Fitting a nanobody to a bacterial DUF892 protein

An arginine sits in a loop of our target, a bacterial DUF892 family protein, offering a binder a positive charge, a long carbon stem and a stretch of backbone. Its partner here is a nanobody of 117 residues. All structures and binding effects below are computed estimates that only experiments could confirm.

The target sequence: MELQDHLHATLKGMMEAINTGATESLVAQIKKIDEIGEALGTEAPPMLRHYLEKRSYAKALDFLEGRDETAAPNC

The starting nanobody: QLQLVESGGGLVQAGGSMRLSCAASGSSSIDIDGWHRQAPGKQRELVAAILDGTSHYDDSVKGRFTISRDNTKNTVYLQMNSLKVEDTAVYYCARLVFQGGGADEYWGQGTQVTVSS

Computed backbone of the complex, before any changes:
């Protein structure tokens, strides 16, 4: 399984947990996201790397699902 | 702006105990509180983290350290028992504050813990 696929799944799970208040695994999910981001390093798309470094998780998820905000009409 | 203020560090003999405190100004809906440490020449490492009563510990401190939070004081504690020389480090408290689809990361100034033999 590719690292970006693992990142995508972990981000989805984390955002769902936050949205529903089911946060028992949130510490582990954050640790996993940080580990994957480090493993991807400079091989990650620059915007994805930026979102992870800023902990902009919703934007990172949008990027992975093809809804990146940089695709706004004026980009 | 959230500020974290640490206290409780210092010198202690091996086998001794010490409690670190981290008082926060401000509040939020979901916070992960943590203690990290950095020994000279080493990378900073997570020691313990807590969210809503659920805690995580590094294997090197399990059974000896306890993280806890007092929500009425907005303060996080690290109780350190059975201290070893290897626990000598600068200890930092940190908080991840979740809002707006992401998290903001806040750090305290660090407090020195020195364990003597």
């Amino acid at each position: 399984m590719e690292l970006q696929d693992h990142l995508h799944a972990t981000l989805k799970g984390m955002m769902e947990a936050i949205n529903t208040g089911a946060t028992e695994s949130l510490v582990a999910q954050i640790k996993k996201i940080d580990e994957i981001g480090e493993a991807l390093g400079t091989e990650a798309p620059p915007m994805l790397r930026h979102y992870l470094e800023k902990r902009s998780y919703a934007k990172a998820l949008d990027f992975l699902e093809g809804r990146d905000e940089t695709a706004a009409p004026n980009c | 702006q959230l500020q974290l203020v640490e206290s409780g560090g210092g010198l202690v003999q091996a086998g001794g105990s010490m409690r670190l405190s981290c008082a926060a100004s401000g509040s939020s809906s979901i916070d992960i509180d943590g203690w990290h440490r950095q020994a000279p020449g080493k990378q900073r490492e997570l020691v313990a983290a807590i969210l809503d009563g659920t805690s995580h510990y590094d294997d090197s401190v399990k059974g000896r350290f306890t993280i806890s939070r007092d929500n009425t004081k907005n303060t996080v504690y690290l109780q350190m028992n059975s201290l070893k020389v290897e626990d000598t480090a600068v200890y930092y408290c940190a908080r991840l504050v979740f809002q707006g689809g992401g998290a903001d990361e806040y750090w305290g100034q660090g407090t020195q813990v020195t364990v003597s033999s």

Numbering is sequential along each chain and follows no antibody scheme. The arginine is target R55, and the nanobody meets it with CDR3, its third binding loop: E105 forms a salt bridge, L96 leans against it, and A103 pairs with its backbone. Nearby, nanobody G101 makes backbone hydrogen bonds with target Y57 and A58, while F98 rests against target I18, L26, I30 and Y57. Nanobody I32 in CDR1, with A49, L51 and H56 in CDR2, covers the target helix carrying T23, L26 and V27.

Each trial makes substitutions in the running best, initially this starting nanobody.

Does L51F with T54G damage binding? It does; predicted binding suffers. In the starting design, L51 lies against target T23 and L26, and T54 grazes target E24. The variant adds an aromatic ring and a flexible glycine to CDR2, but its pose is too uncertain to show which matters.

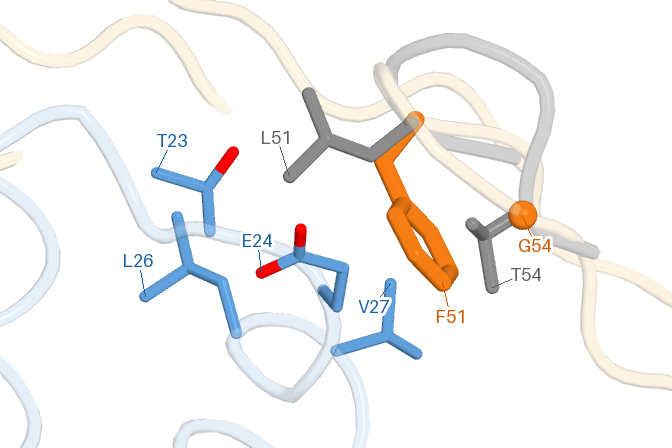
L51F and T54G on the earlier pose near target T23, E24 and L26, with old side chains gray, new ones orange and target residues blue. Dashes in these pictures mark polar contacts in a single prediction; the text follows the consensus of the predictions, so the two can differ.

Is the G101I and A103I variant worth pursuing? No, it is predicted to bind far worse. Both original residues pair with the target backbone, G101 at Y57 and A58, and A103 at R55. Branched side chains may hinder such a close approach, though no reliable pose confirms this.

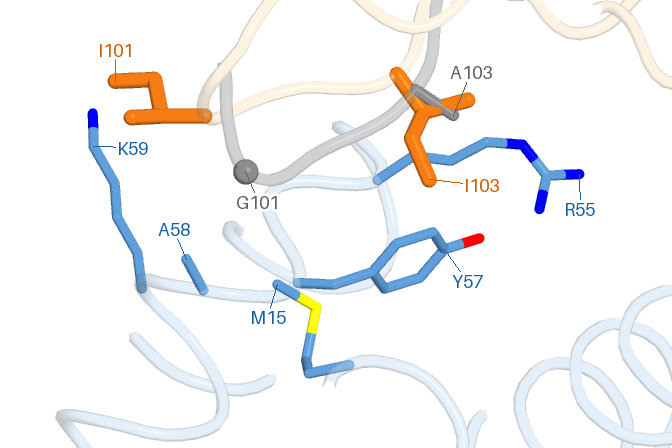
G101I and A103I on the earlier pose near target R55, Y57 and A58.

If only improved binding counts, does L51F with D52K qualify? It qualifies; predicted binding rises sharply, making this the running best. F51 keeps leucine's contacts with target T23 and L26, reaches I18 and G21, and hydrogen bonds to T23 through its backbone. Where D52 has no steady contact, K52 touches target G21 and bonds to the backbone of I18.

Elsewhere, nanobody T54 gains hydrogen bonds to target G21 and T23, framework L46 replaces I32 and A49 against target V27, and F98 loses target I30. The broad ring and the lysine's hydrogen bond donor plausibly seat CDR2 better, but their contributions cannot be separated.

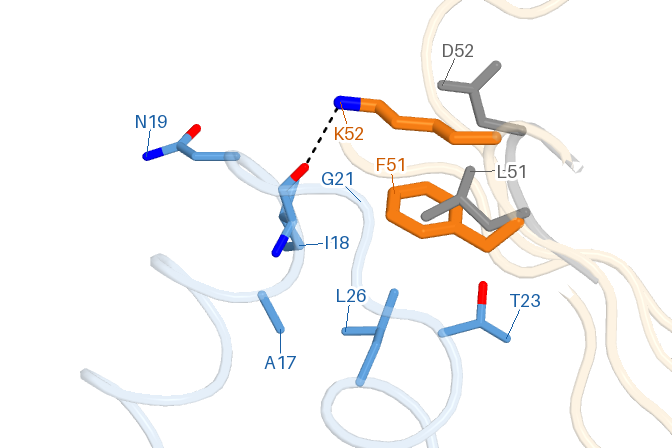
L51F and D52K near target I18, G21, T23 and L26, with the old binder laid onto the new pose.

Consider F51Y with A103T. Does it raise, lower or preserve binding? It lowers predicted binding greatly. Each substitution adds a hydroxyl at a close contact, F51's with target I18 and L26, and A103's with R55. Burying a hydroxyl without a partner is costly, which may apply here, although the new contacts are uncertain.

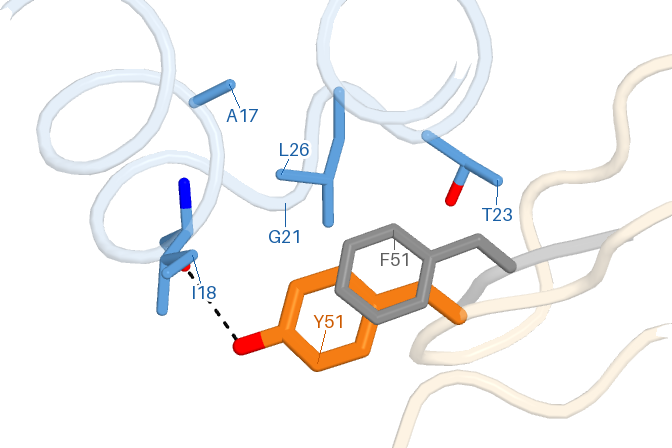
F51Y beside target I18, G21, T23 and L26.

Does F98W with G101R harm binding? It does; computed binding suffers badly. Tryptophan enlarges the ring facing target I18 and L26, while arginine puts a long charged chain where glycine meets target Y57 and A58. Crowding is possible, but the variant cannot be placed reliably.

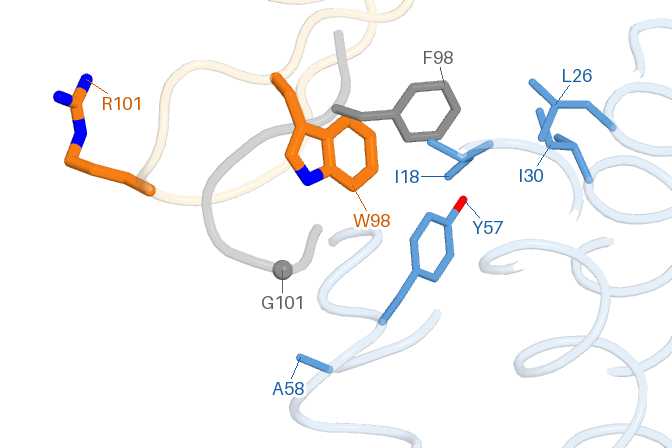
F98W and G101R on the earlier pose near target I18, L26, Y57 and A58.

Is H56T with A103I worth pursuing? No, it is expected to bind far worse. T56 touches target T23 and E24 but lacks histidine's hydrogen bond to E24 and its contact with V27. I103 keeps the backbone bond to target R55 and reaches I30 and Y57, while nanobody L96 loses R55. The added contacts apparently fail to repay the losses.

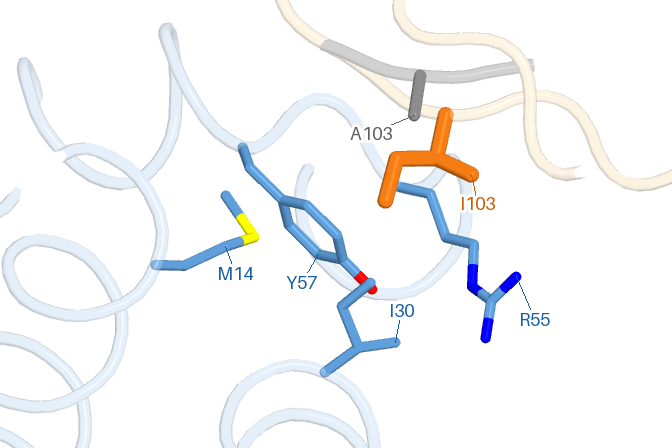
A103I beside target I30, R55 and Y57.

On a budget reserved for better binders, does I50Y with F98L qualify? It doesn't; predicted binding drops steeply. Residue 50 only brushes target T23 in either form. L98 retains target I18 but loses L26, suggesting that leucine cannot span the hydrophobic patch as phenylalanine does.

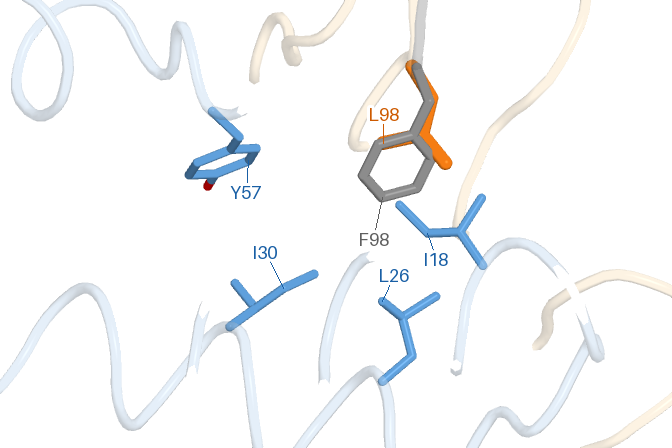
F98L beside target I18, L26, I30 and Y57.

Consider I30H with F98N. Which way does binding move? Far down, in the prediction. The nanobody's own I30 only skims target I18, whereas F98 sits against target I18 and L26. A small polar asparagine seems a poor match for that greasy surface, though there is no dependable pose to check.

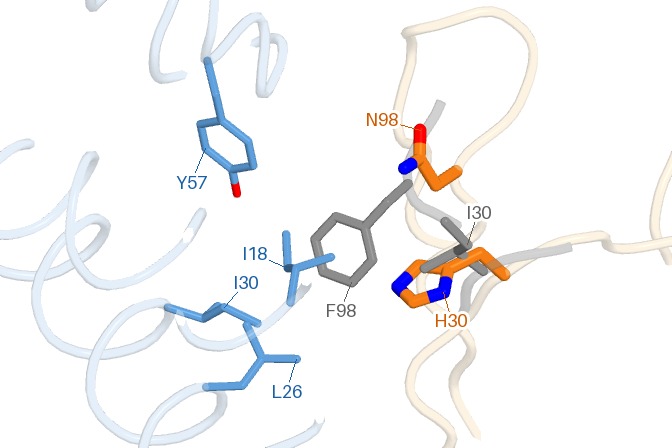
I30H and F98N on the earlier pose near target I18, L26 and Y57.

Does F98V with G101Y damage binding? It does; modelled binding falls a long way. Valine is hydrophobic but has less reach toward target I18 and L26, and tyrosine adds bulk at the backbone pairing with target Y57 and A58. With the pose unresolved, either could be responsible.

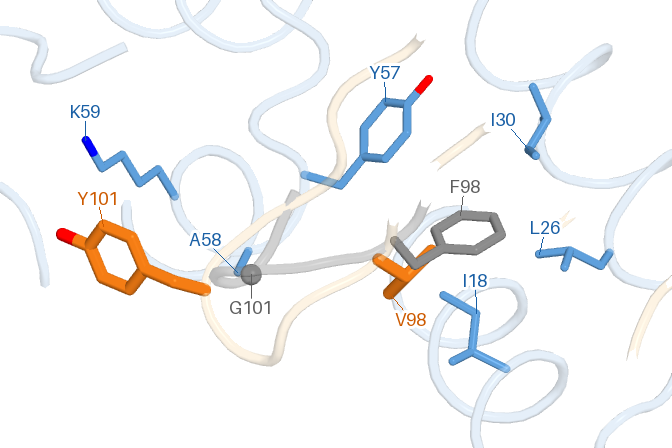
F98V and G101Y beside target I18, L26, Y57 and A58.

Is G101T with G102S worth following up? No, it is predicted to bind much worse. G101 bonds to target Y57 and A58, while G102 lightly skirts target R55 through Y57. Glycines allow backbone angles that other residues resist, so CDR3 may need that freedom, but the variant's placement is uncertain.

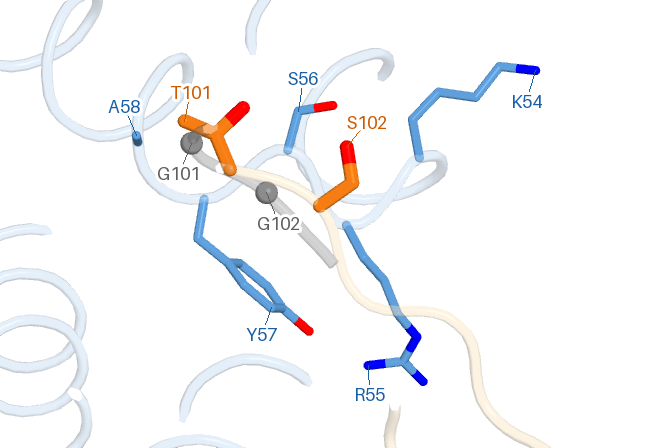
G101T and G102S beside target R55, S56, Y57 and A58.

Does I50Y with F51I earn a place among improved binders? It doesn't; computed binding goes far down. Y50 makes no lasting contact, and I51 keeps only target T23, without the hydrogen bond. Nanobody K52 also lets go of target I18 and G21, while I32 and A49 replace L46 at target V27. This resembles the starting interface, suggesting that F51's ring supports the newer arrangement.

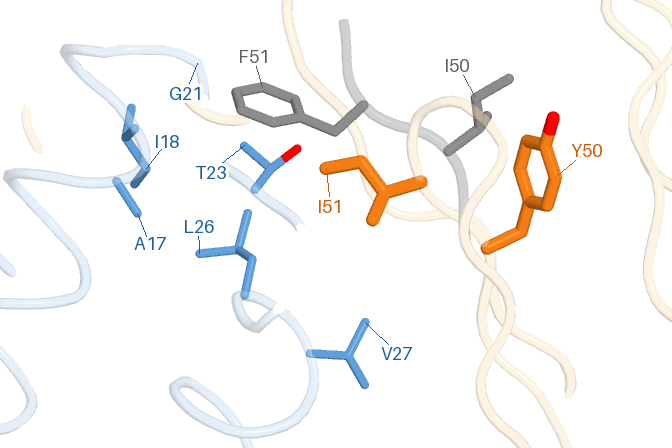
I50Y and F51I beside target I18, G21, T23 and L26.

Consider K52E with L96R. Is binding raised, lowered or preserved? It is predicted to be greatly lowered. Glutamate cannot donate lysine's hydrogen bond to the backbone of target I18. Arginine brings a positive charge where L96 touches target I30 and the positive R55. Both are plausible liabilities, though no trustworthy pose emerges.

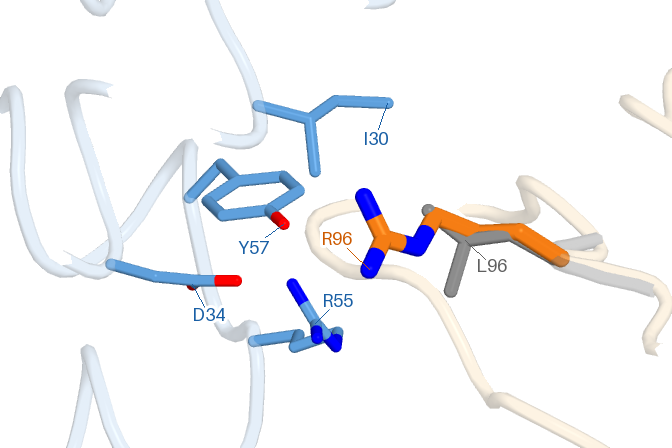
L96R on the earlier pose near target I30, D34 and R55.

Does I32L with G53R damage binding? It doesn't; predicted binding improves, and this becomes the running best. L32 touches target L26 just as isoleucine does, and residue 53 has no steady target contact before or after. The contacts do not explain the gain.

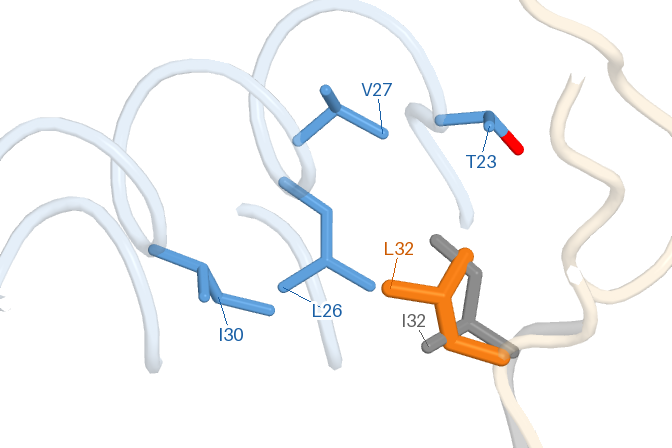
I32L beside target T23, L26, V27 and I30.

Is T54G with A103I worth pursuing? No, it is expected to bind far worse. Nanobody T54 hydrogen bonds with target G21 and T23, and glycine removes the hydroxyl involved in that network. Isoleucine meanwhile adds bulk beside target R55. The new pose is too doubtful to divide the blame.

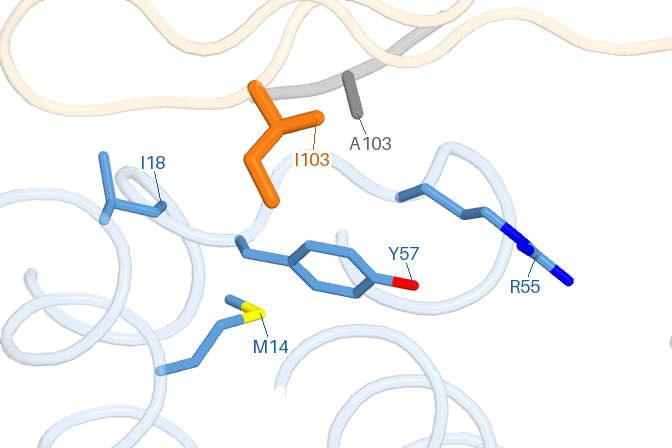
A103I beside target M14, I18, R55 and Y57.

If only gains count, does G101I with A103I qualify on this running best? It doesn't; predicted binding goes down. I101 touches target M14, M15, I18, Y57 and A58 but loses glycine's backbone hydrogen bonds. I103 keeps its bond to target R55 and adds M14, I30 and Y57, while nanobody L96 loses target I30 and R55. Extra hydrophobic contact seems a poor trade for the original fit.

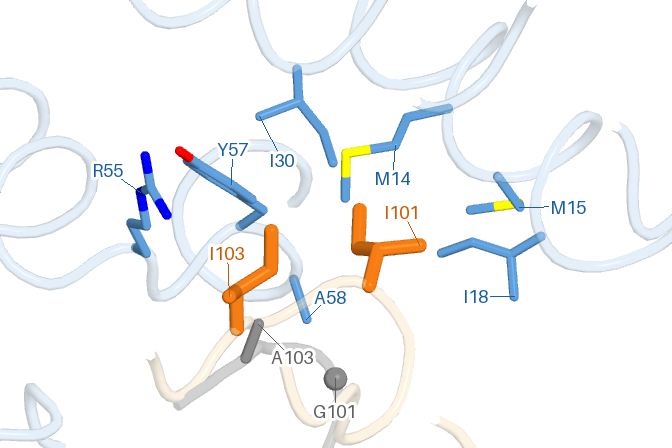
G101I and A103I near target M14, M15, R55 and Y57, with the old binder laid onto the new pose.

Consider D31Y with G102D. Does it raise, lower or preserve binding? It lowers computed binding. Residue 31 has no stable target contact either way. D102 settles against target S56, which glycine only grazes, and nanobody A103 gains target Y57. These contacts leave the loss unexplained, though reduced loop flexibility could contribute.

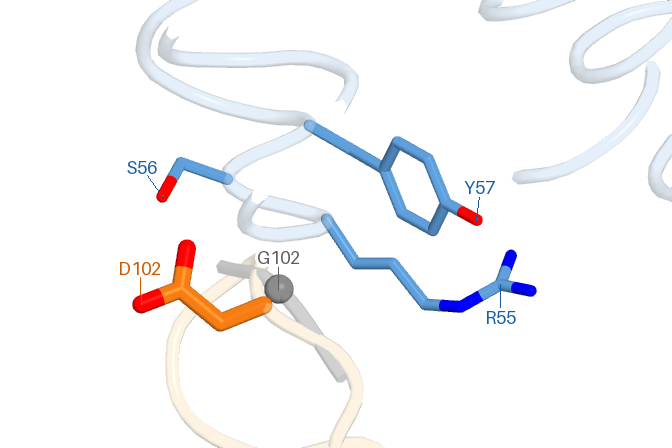
G102D beside target R55, S56 and Y57.

Does S55T with L96G hurt binding? It does; predicted binding suffers heavily. Nanobody residue 55 stays marginal near target T23, but G96 gives up leucine's contacts with target I30 and R55. Although F98 picks up target I30, H56 loses its bond to target E24, and A103 no longer nestles against R55. Removing leucine probably leaves a gap.

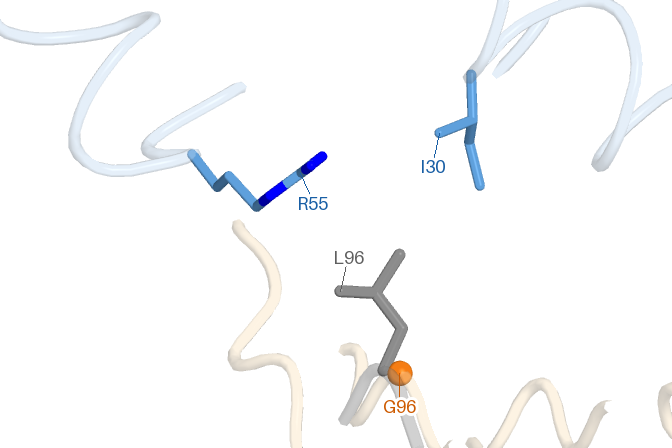
L96G beside target I30 and R55.

Is H56T with A103I worth pursuing now that L32 and R53 are present? No, it is predicted to bind worse. T56 again forfeits the hydrogen bond to target E24 and the contact with V27. I103 again reaches target I30 and Y57 as L96 loses R55, hinting that these nanobody side chains compete for space. F98 gains target I30, but the balance stays unfavorable.

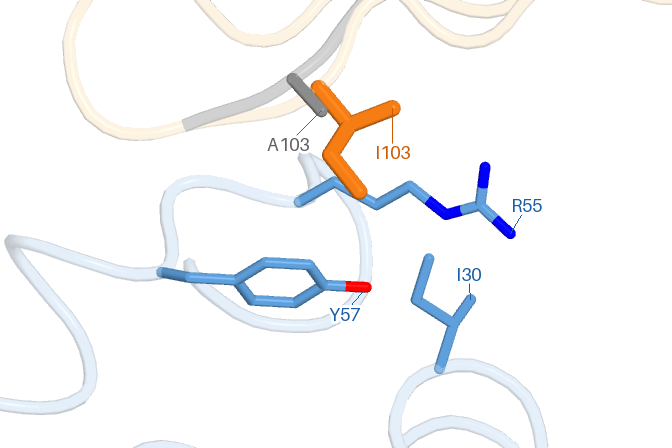
A103I beside target I30, R55 and Y57.

With room only for improvements, does T54L with A103D qualify? It doesn't; modelled binding drops sharply. Leucine lacks threonine's hydroxyl for bonding around target G21 and T23. Aspartate might attract target R55, but could also sit badly in alanine's tight spot. No reliable pose settles the matter.

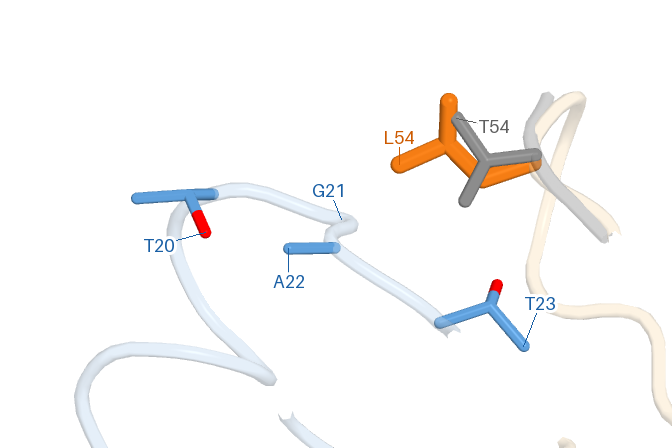
T54L on the earlier pose near target T20, G21, A22 and T23.

The best design overall carries I32L, L51F, D52K and G53R. It is predicted to bind far better than the start, with a confidently modelled interface.

Its sequence: QLQLVESGGGLVQAGGSMRLSCAASGSSSIDLDGWHRQAPGKQRELVAAIFKRTSHYDDSVKGRFTISRDNTKNTVYLQMNSLKVEDTAVYYCARLVFQGGGADEYWGQGTQVTVSS

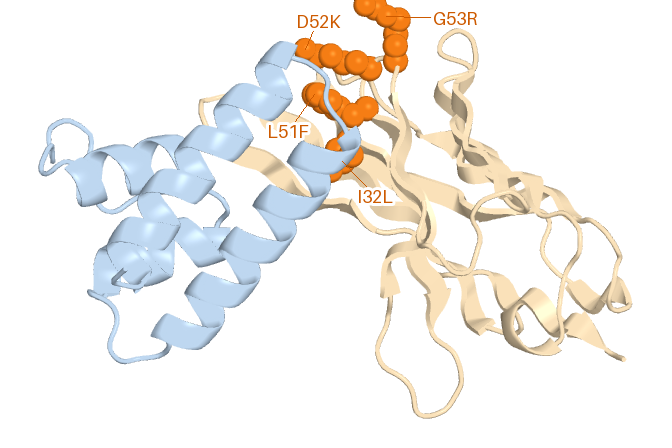
The final complex, with the target pale blue, the binder pale orange and side chains that differ from the start as orange spheres.

The predictions favor a binder that covers target I18 and L26 with phenylalanines at 51 and 98, supported by L32 against target L26 and L46 against target V27. Around that patch, they favor hydrogen bonding side chains: K52 to the backbone of target I18, T54 to target G21 and T23, and H56 to target E24. Nanobody R53 accompanies L32 in a gain but has no clear interface role.

At the target's arginine loop, the predictions favor small G101 and A103 for backbone pairing, a glycine between them, L96 against target I30 and R55, and the salt bridge from E105, which no trial varies. Since substitutions come in pairs, warnings about single positions remain inferences. Still, the predictions consistently disfavor replacing either phenylalanine, removing CDR2's hydrogen bonds, shrinking or charging L96, and adding bulk at nanobody positions 101 to 103, even when that bulk makes new contacts.